On one face of the bacterial enzyme PncC, a nicotinamide-nucleotide amidohydrolase, a helix from the start of the chain lies beside a helix from the end. Together they present a patch of leucines bordered by charged side chains, and this is the surface that a 73-residue minibinder covered with its first and third helices.

The target sequence was: MNEPDQVALERLADEVGGLLLLAGERLTTAESCTGGWLSQCITAVSGSSRWFDRGFISYSNEAKTDLLGVDAGTLASHGAVSEATAAAMALGALARSPADWAVAITGIAGPTGGTAAKPVGTVCFAWARAVDGQVSTVTRHFPGDRRAVRAQSVEHALRELLPRVGHRCA

The starting binder was: GEEERRAYIARLRDRIEIVIFSQKKYLEPGSPDYEALESLLRRLRAAALDDGAKARQLRGEVIAVILRVYAAQ

Backbone model:
């Protein structure tokens, strides 16, 4: 399936929220290519204010710097779509919130903006934990059009939070 | 103190119950995971209100159900 439906995305958000609520922890988000769709899925869940703190939409390079403190050197050296930039976005969101977890998404949803090295569908993620400053990152290559790439990005961000938060709670 | 400890346990118990109800809506009544959550709710309600160890045990069991349901997707 190239594109998860909205019900599936909201269910994933609710499952993440359940784990966060049980941990007594909160989440912040840093979105670029998804444009707020991750935060929309989260806030569609009744009661999400108990575990969701805030979301940042840093769509331009300037916004990444201004809102999240992403270093200009990182953007110059690695580009906006890179694991280094995703990590900086997630850490920036943590530094600017009381949240215990951050997730960052930056990618090329298309139909334009790709290169041979980073084709359309390339999306970088970061998940950061405030208590120890651990950051994990990954790059994915999603199929489909602009909407499908964005939806799969929201799904992936949420899916990967489940074991991270769940392992922490156990 | 003891007052703070009891308040923490009460908040944890409340959160466990909220999560059980929230997650059941995605499960078919009578299914193994649905029945596991029903059993956990009964055990929570039967536990002493100040039993922090039991509350933490039940939290762990709810987490396990969520992760099992996730893995089946």
């Amino acid at each position: 399936m190239n594109e998860p439906d909205q019900v599936a995305l909201e269910r994933l958000a609710d499952e993440v929220g359940g784990l966060l609520l049980l941990a007594g922890e909160r989440l912040t988000t840093a979105e670029s290519c998804t444009g707020g769709w991750l935060s929309q899925c989260i806030t569609a869940v009744s009661g999400s204010s108990r575990w969701f703190d805030r979301g940042f939409i840093s769509y331009s390079n300037e916004a990444k710097t201004d809102l999240l403190g992403v270093d200009a050197g990182t953007l110059a050296s690695h580009g906006a779509v890179s694991e280094a930039t995703a990590a900086a976005m997630a850490l920036g969101a943590l530094a600017r919130s009381p949240a215990d977890w951050a997730v960052a998404i930056t990618g090329i949803a298309g139909p334009t903006g790709g290169t041979a090295a980073k084709p359309v569908g390339t999306v970088c993620f970061a998940w950061a934990r405030a208590v120890d400053g651990q950051v994990s990152t990954v790059t994915r290559h999603f199929p489909g059009d602009r909407r499908a790439v964005r939806a799969q990005s929201v799904e992936h961000a949420l899916r990967e939070l489940l074991p991270r938060v769940g392992h922490r709670c156990a | 103190g003891e007052e703070e400890r009891r308040a923490y346990i009460a908040r944890l118990r409340d959160r466990i119950e909220i999560v059980i109800f929230s997650q059941k809506k995605y499960l078919e009544p009578g299914s193994p995971d649905y029945e596991a959550l029903e059993s956990l709710l009964r055990r929570l309600r039967a536990a002493a209100l100040d039993d922090g160890a039991k509350a933490r045990q039940l939290r762990g069991e709810v987490i396990a159900v969520i992760l099992r349901v996730y893995a089946a997707q």

All the structures and binding outcomes described here were computed, and none was measured. Each mutant carried one substitution and was compared with the working design, meaning the best binder so far, which at first was the starting sequence.

The first mutant, Ile63Ala, shortened a side chain on the binder's third helix that rested against the target's Leu19, Leu22, Gly166 and Cys169. With alanine swapped in, the predicted binding ended up far weaker. The binder could no longer be placed reliably on the target, which suggested that the starting sequence depended on the isoleucine's nonpolar contacts.

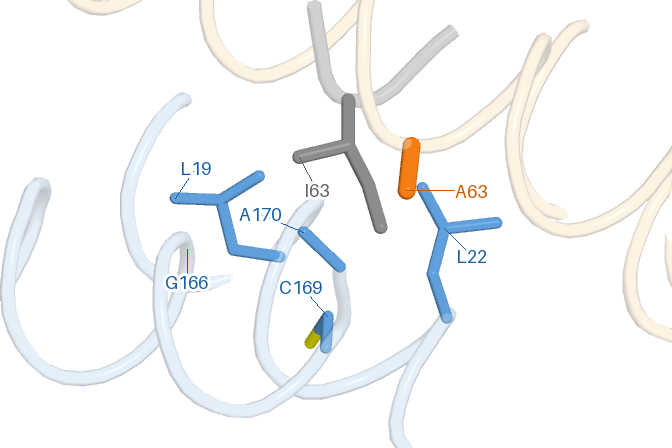
Ile63Ala laid onto the working design's pose, with the old side chain gray, the new one orange, and target residues including Leu19, Leu22 and Cys169 blue. The close-ups each come from a single predicted structure, whose polar contacts are dashed; the description keeps to bonds found in a majority of the models.

Gln73Met changed the binder's last residue, which hydrogen-bonded to the target's Glu15. Set against the working design, this mutant was predicted to bind about equally well. Methionine gave up the hydrogen bond and leaned on the target's Arg11, apparently an even trade, and the glutamine stayed.

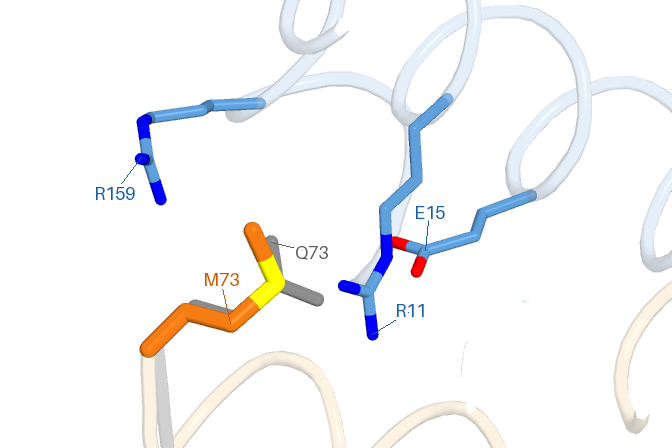
Gln73Met beside the target's Arg11, Glu15 and Arg159.

On the binder's first helix, Tyr26 lay against the target's Arg11 and Asp14 and hydrogen-bonded to the latter. Tyr26Phe removed its hydroxyl, and the computed affinity fell. No dependable model of the complex emerged, but the loss of the bond to Asp14 was a plausible cause.

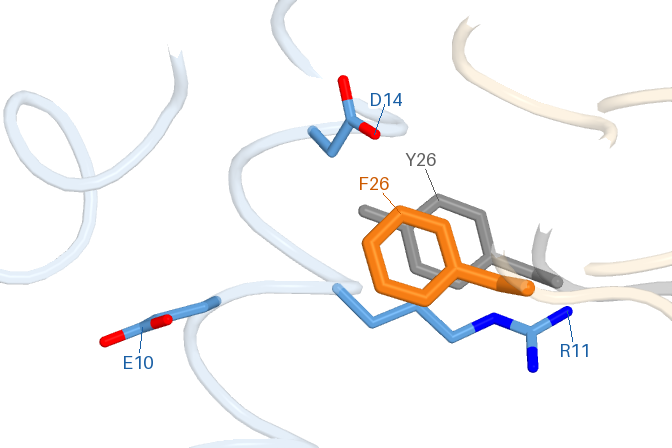
Tyr26Phe with the target's Glu10, Arg11 and Asp14.

Tyr70Glu replaced a third-helix ring that sat against the target's Arg159, Leu162 and Pro163. The resulting complex was predicted to be far looser than the working design's, and its geometry was uncertain. Although glutamate can pair with arginine, it was probably a poor substitute for a broad ring covering leucine and proline.

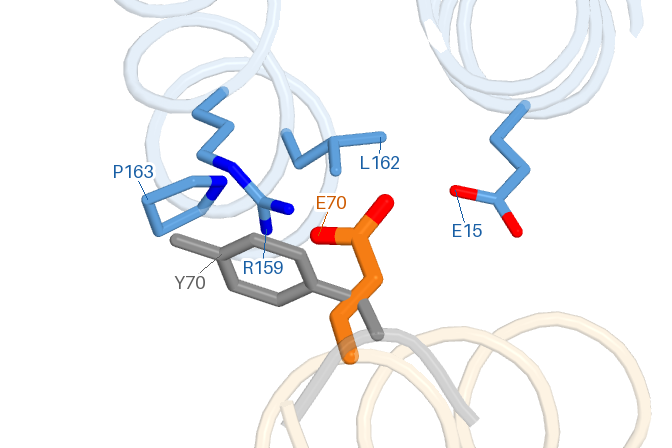
Tyr70Glu overlaid on the working design's pose, near the target's Arg159, Leu162 and Pro163.

The binder's Leu12, in the first helix, only grazed the target's Leu22. Swapping in proline, as Leu12Pro, gave a weaker binder in the prediction, with no clear placement. Proline lacks the backbone NH that a helix uses for hydrogen bonding, so a disturbed helix seemed a likelier cause than the loss of so light a contact.

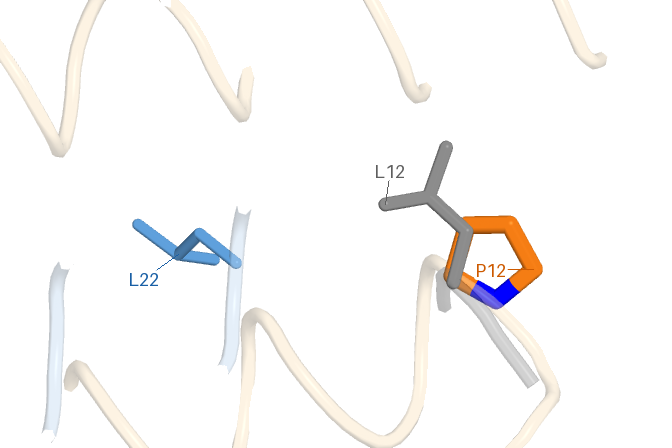
Leu12Pro next to the target's Leu22.

Val19Ala trimmed a first-helix residue nestled among the target's Gly18, Leu21 and Leu22. Compared with the working design, the mutant was expected to bind more weakly. Its position on the target was unresolved. A glycine leaves a shallow hollow on a helix, and alanine may have been too small to fill this one.

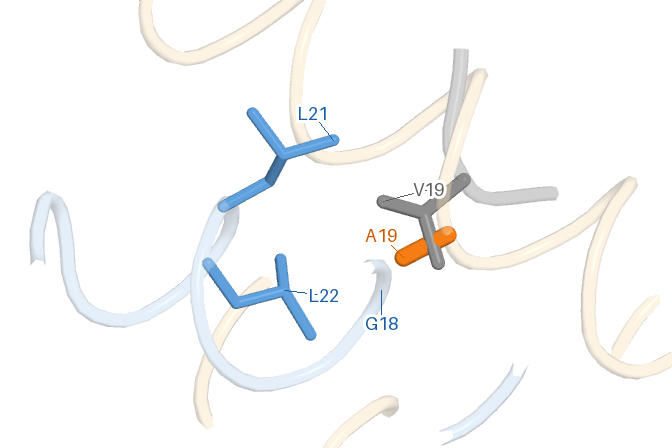
Val19Ala among the target's Gly18, Leu21 and Leu22.

Through Tyr26Asp, the binder exchanged the ring that met the target's Arg11 and Asp14 for a short acid, and its predicted affinity dropped. The new contacts could not be read with confidence. Aspartate presumably lost the ring's packing while bringing negative charge toward Asp14.

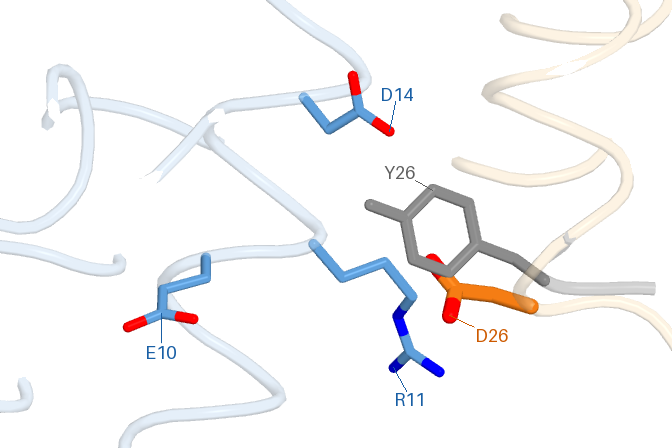
Tyr26Asp near the target's Glu10, Arg11 and Asp14.

Val19Ile added a carbon to the binder's valine facing the target's Gly18, Leu21 and Leu22. The modelled complex was far looser than the working design's and had no reliable arrangement. Since alanine had also fared poorly, the hollow seemed to need a close match in size, with little room for even this conservative substitution.

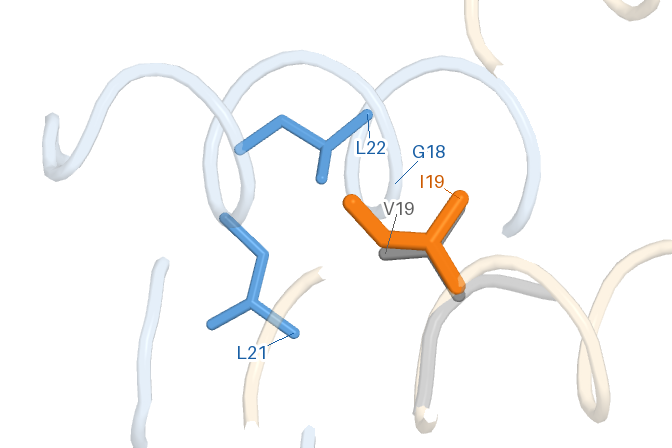
Val19Ile superimposed on the working design's pose, with the target's Gly18, Leu21 and Leu22.

Tyr26Asn put a neutral amide where the binder's tyrosine had touched the target's Arg11 and Asp14. This swap left the binder weaker by prediction, with no trustworthy view of its contacts. Asparagine can donate a hydrogen bond, but it probably lacked the tyrosine's reach and flat surface.

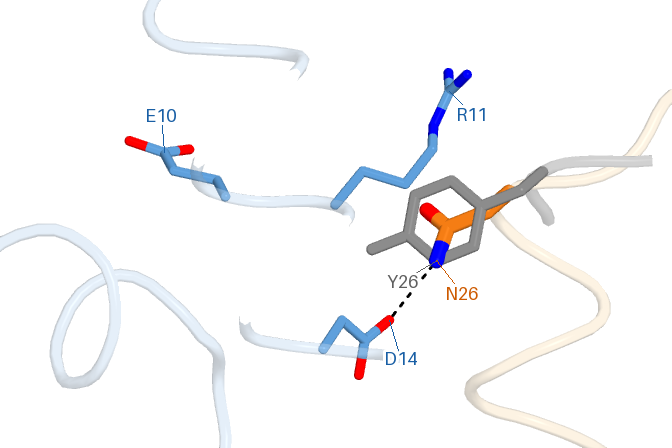
Tyr26Asn alongside the target's Glu10, Arg11 and Asp14.

Val19Gln brought a longer, polar side chain to the binder's contact with the target's Gly18, Leu21 and Leu22. Next to the working design, its computed binding was much weaker. No convincing placement was found. Glutamine was likely too long for the hollow, and burying an amide among leucines tends to be costly.

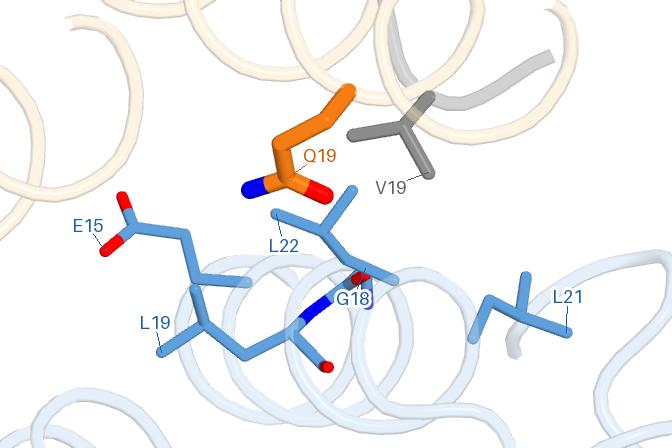
Val19Gln with target residues including Gly18, Leu21 and Leu22.

On the third helix, the binder's Val62 touched the target's Leu22. Val62Trp installed the largest side chain available, and the predicted affinity fell steeply. The binding geometry became uncertain, perhaps because the bulky indole kept the helices from settling against the target.

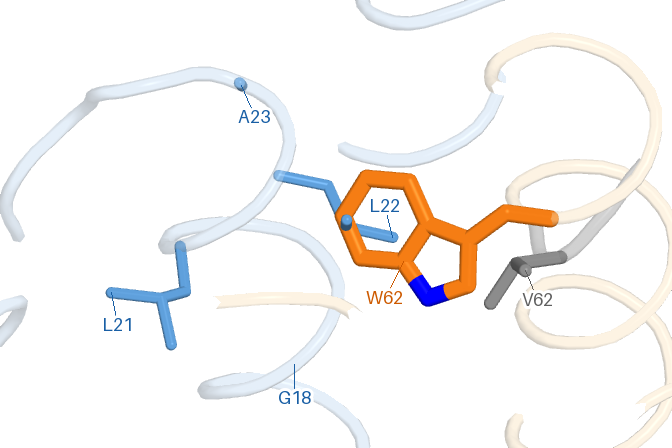
Val62Trp laid onto the working design's pose, by the target's Gly18, Leu21, Leu22 and Ala23.

Arg15Asn replaced a long, charged first-helix residue that leaned on the target's Leu21. The complex bearing this substitution was predicted to be tighter than the working design's. Asparagine kept the contact with Leu21 and added a hydrogen bond to its backbone, and a short amide may have suited that close approach better than a flexible arginine. This mutant became the working design.

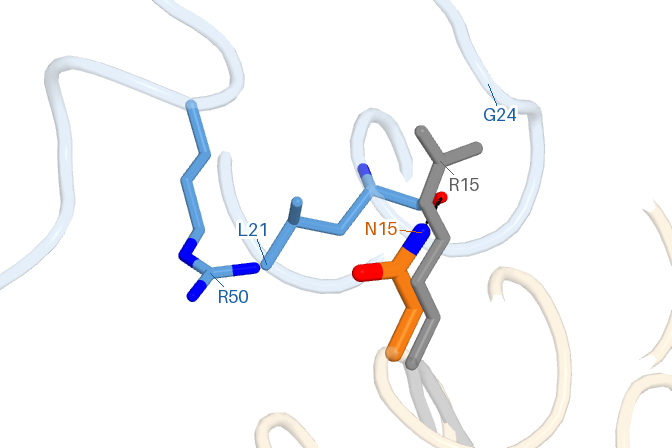
Arg15Asn with the target's Leu21, Gly24 and Arg50.

With Asn15 in place, Tyr26Phe again removed the hydroxyl from the binder's contact with the target's Arg11 and Asp14. The swap produced a binder that was expected to be weaker. This time the contacts were readable: phenylalanine still lay against both residues, and its backbone hydrogen-bonded to Arg11. The bond to Asp14 was gone, suggesting that the ring alone was not enough.

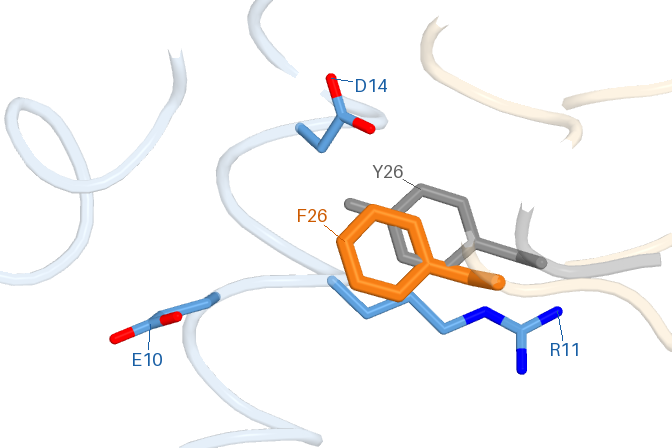
Tyr26Phe facing the target's Glu10, Arg11 and Asp14.

The binder's Gln23 reached from the first helix to hydrogen-bond with the backbone of the target's Asp14 and rest against Glu15. Gln23Asn shortened it by one carbon. Relative to the working design, predicted binding was far weaker, and the binder had no well-defined position. As the amide itself was preserved, lost reach was the likely explanation.

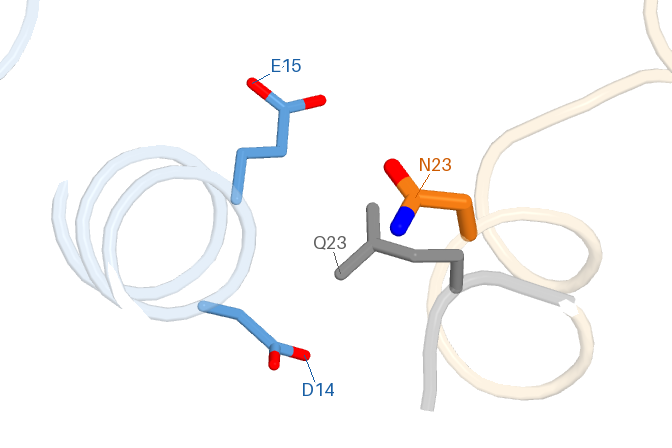
Gln23Asn beside the target's Asp14 and Glu15.

Gln73Arg put a positive side chain at the binder's tail, where glutamine had hydrogen-bonded to the target's Glu15. With this modification, the computed affinity rose. Arginine formed a salt bridge with Glu15 and lay against the target's Arg11, while the binder's Ile66 also gained contact with Glu15. The salt bridge, which neither glutamine nor methionine could make, probably outweighed the repulsion between the neighbouring arginines. Arg73 joined Asn15 in the working design.

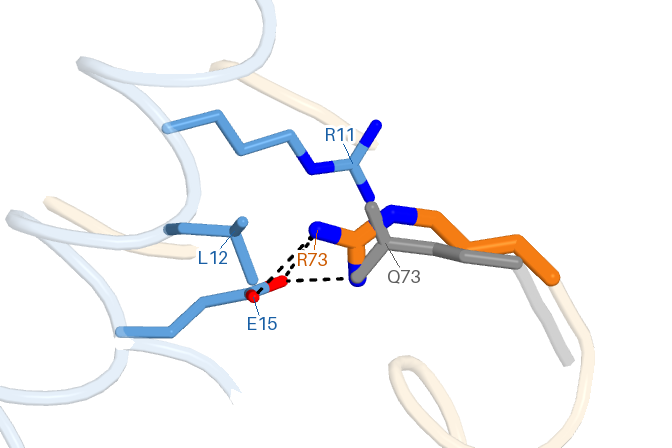
Gln73Arg with the target's Arg11, Leu12 and Glu15.

Tyr26Phe was then made in this updated binder, whose tyrosine still touched the target's Arg11 and hydrogen-bonded to Asp14. The complex was modelled as looser than the working design's. Phenylalanine kept the packing and made a backbone hydrogen bond to Arg11, but Asp14 lost both the hydroxyl and its salt bridge with the binder's Lys25. The binder's Gln23 gained a hydrogen bond to Asp14 and its Ile66 reached the target's Gly18, apparently without making up the difference.

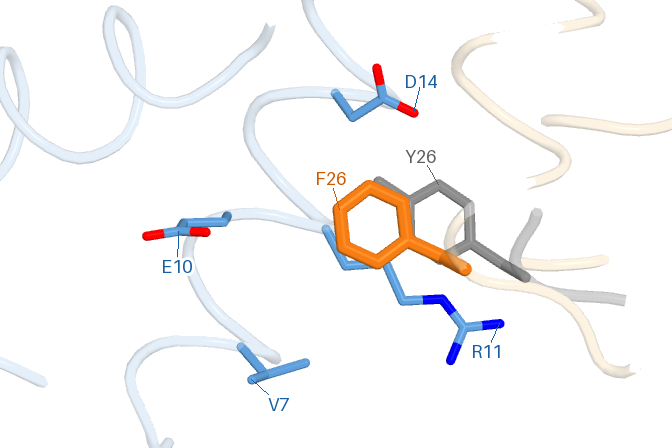
Tyr26Phe near the target's Val7, Glu10, Arg11 and Asp14.

Ile63Ala was also repeated, now alongside Asn15 and Arg73, where the binder's isoleucine contacted the target's Leu19, Leu22 and Cys169. With alanine swapped in, the predicted binding ended up far stronger, and the substitution was carried forward. Alanine touched only Cys169. The binder's Arg59 settled against that cysteine and hydrogen-bonded to the target's backbone at Cys169 and Ala170. On the first helix, Ile18 lost contact with the target's Leu21, and Ser22 lost its hydrogen bond to the target's Asp14.

The same substitution had been very damaging in the starting sequence. Possibly Asn15 and Arg73 now anchored the binder well enough that a smaller side chain let it resettle, although no mutant separated their roles in the reversal.

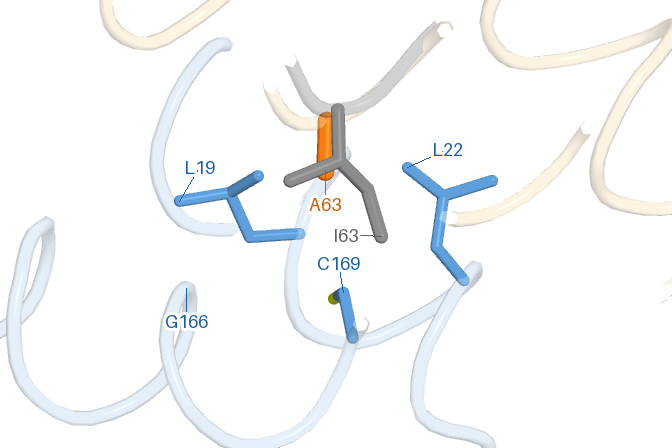
Ile63Ala among the target's Leu19, Leu22, Gly166 and Cys169.

Arg59Ala cut back the binder's third-helix arginine, which touched the target's Leu22 and Cys169 and bonded to the backbone of Cys169 and Ala170. Side by side, mutant and working design were predicted to bind about the same, so arginine stayed. Alanine retained only the Leu22 contact, while the binder's Ser22 regained its bond to the target's Asp14 and the binder's Leu67 met the target's Leu19. Either these compensated or the arginine's bonds were worth little, so the contacts did not fully explain the large gain from Ile63Ala.

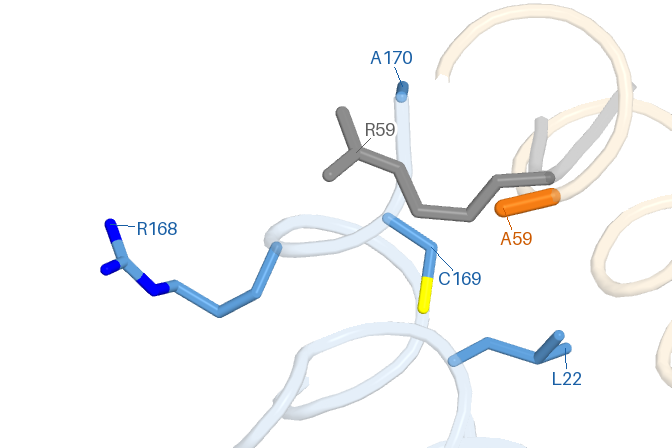
Arg59Ala with the target's Leu22, Arg168, Cys169 and Ala170.

The best design overall combined Arg15Asn, Ile63Ala and Gln73Arg. It had a confidently modelled interface and was predicted to bind far better than the start.

Its sequence was: GEEERRAYIARLRDNIEIVIFSQKKYLEPGSPDYEALESLLRRLRAAALDDGAKARQLRGEVAAVILRVYAAR

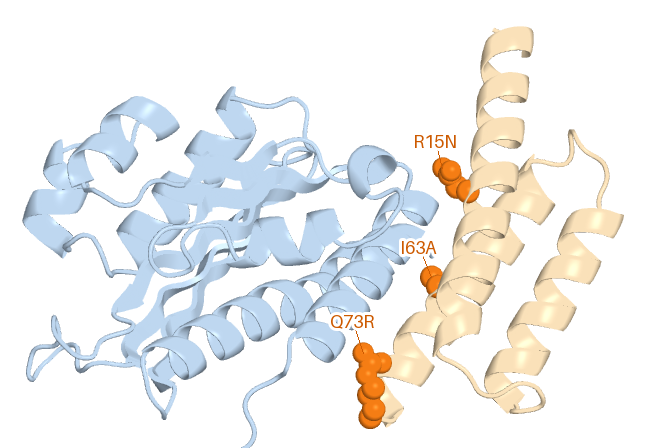
The whole final complex, with the target pale blue, the binder pale orange, and the side chains changed by Arg15Asn, Ile63Ala and Gln73Arg as orange spheres.

Against this target, the predictions favored a closely fitted nonpolar centre. Binder position 19 did best with valine over the target's Gly18, Leu21 and Leu22, position 62 with valine rather than tryptophan, and position 70 with a tyrosine ring against the target's Arg159 and Leu162. The binder's Ile16, Ile66 and Leu67 completed the packing but were never varied. Position 63 depended on context, preferring isoleucine at the start and alanine once Asn15 and Arg73 were present.

Around that centre, the predictions favored polar side chains of suitable reach: asparagine at 15 for the backbone of the target's Leu21 (and, in the final model, its Arg50), glutamine at 23 for the backbone of Asp14, tyrosine at 26 with both ring and hydroxyl for Arg11 and Asp14, and arginine at 73 for Glu15. Position 59 accepted either arginine or alanine. The changes to avoid, by these predictions, were resizing the binder's Val19, adding bulk at 62, shortening Gln23, stripping Tyr26 of its hydroxyl or ring, putting an acid at 70, and introducing proline into the first helix.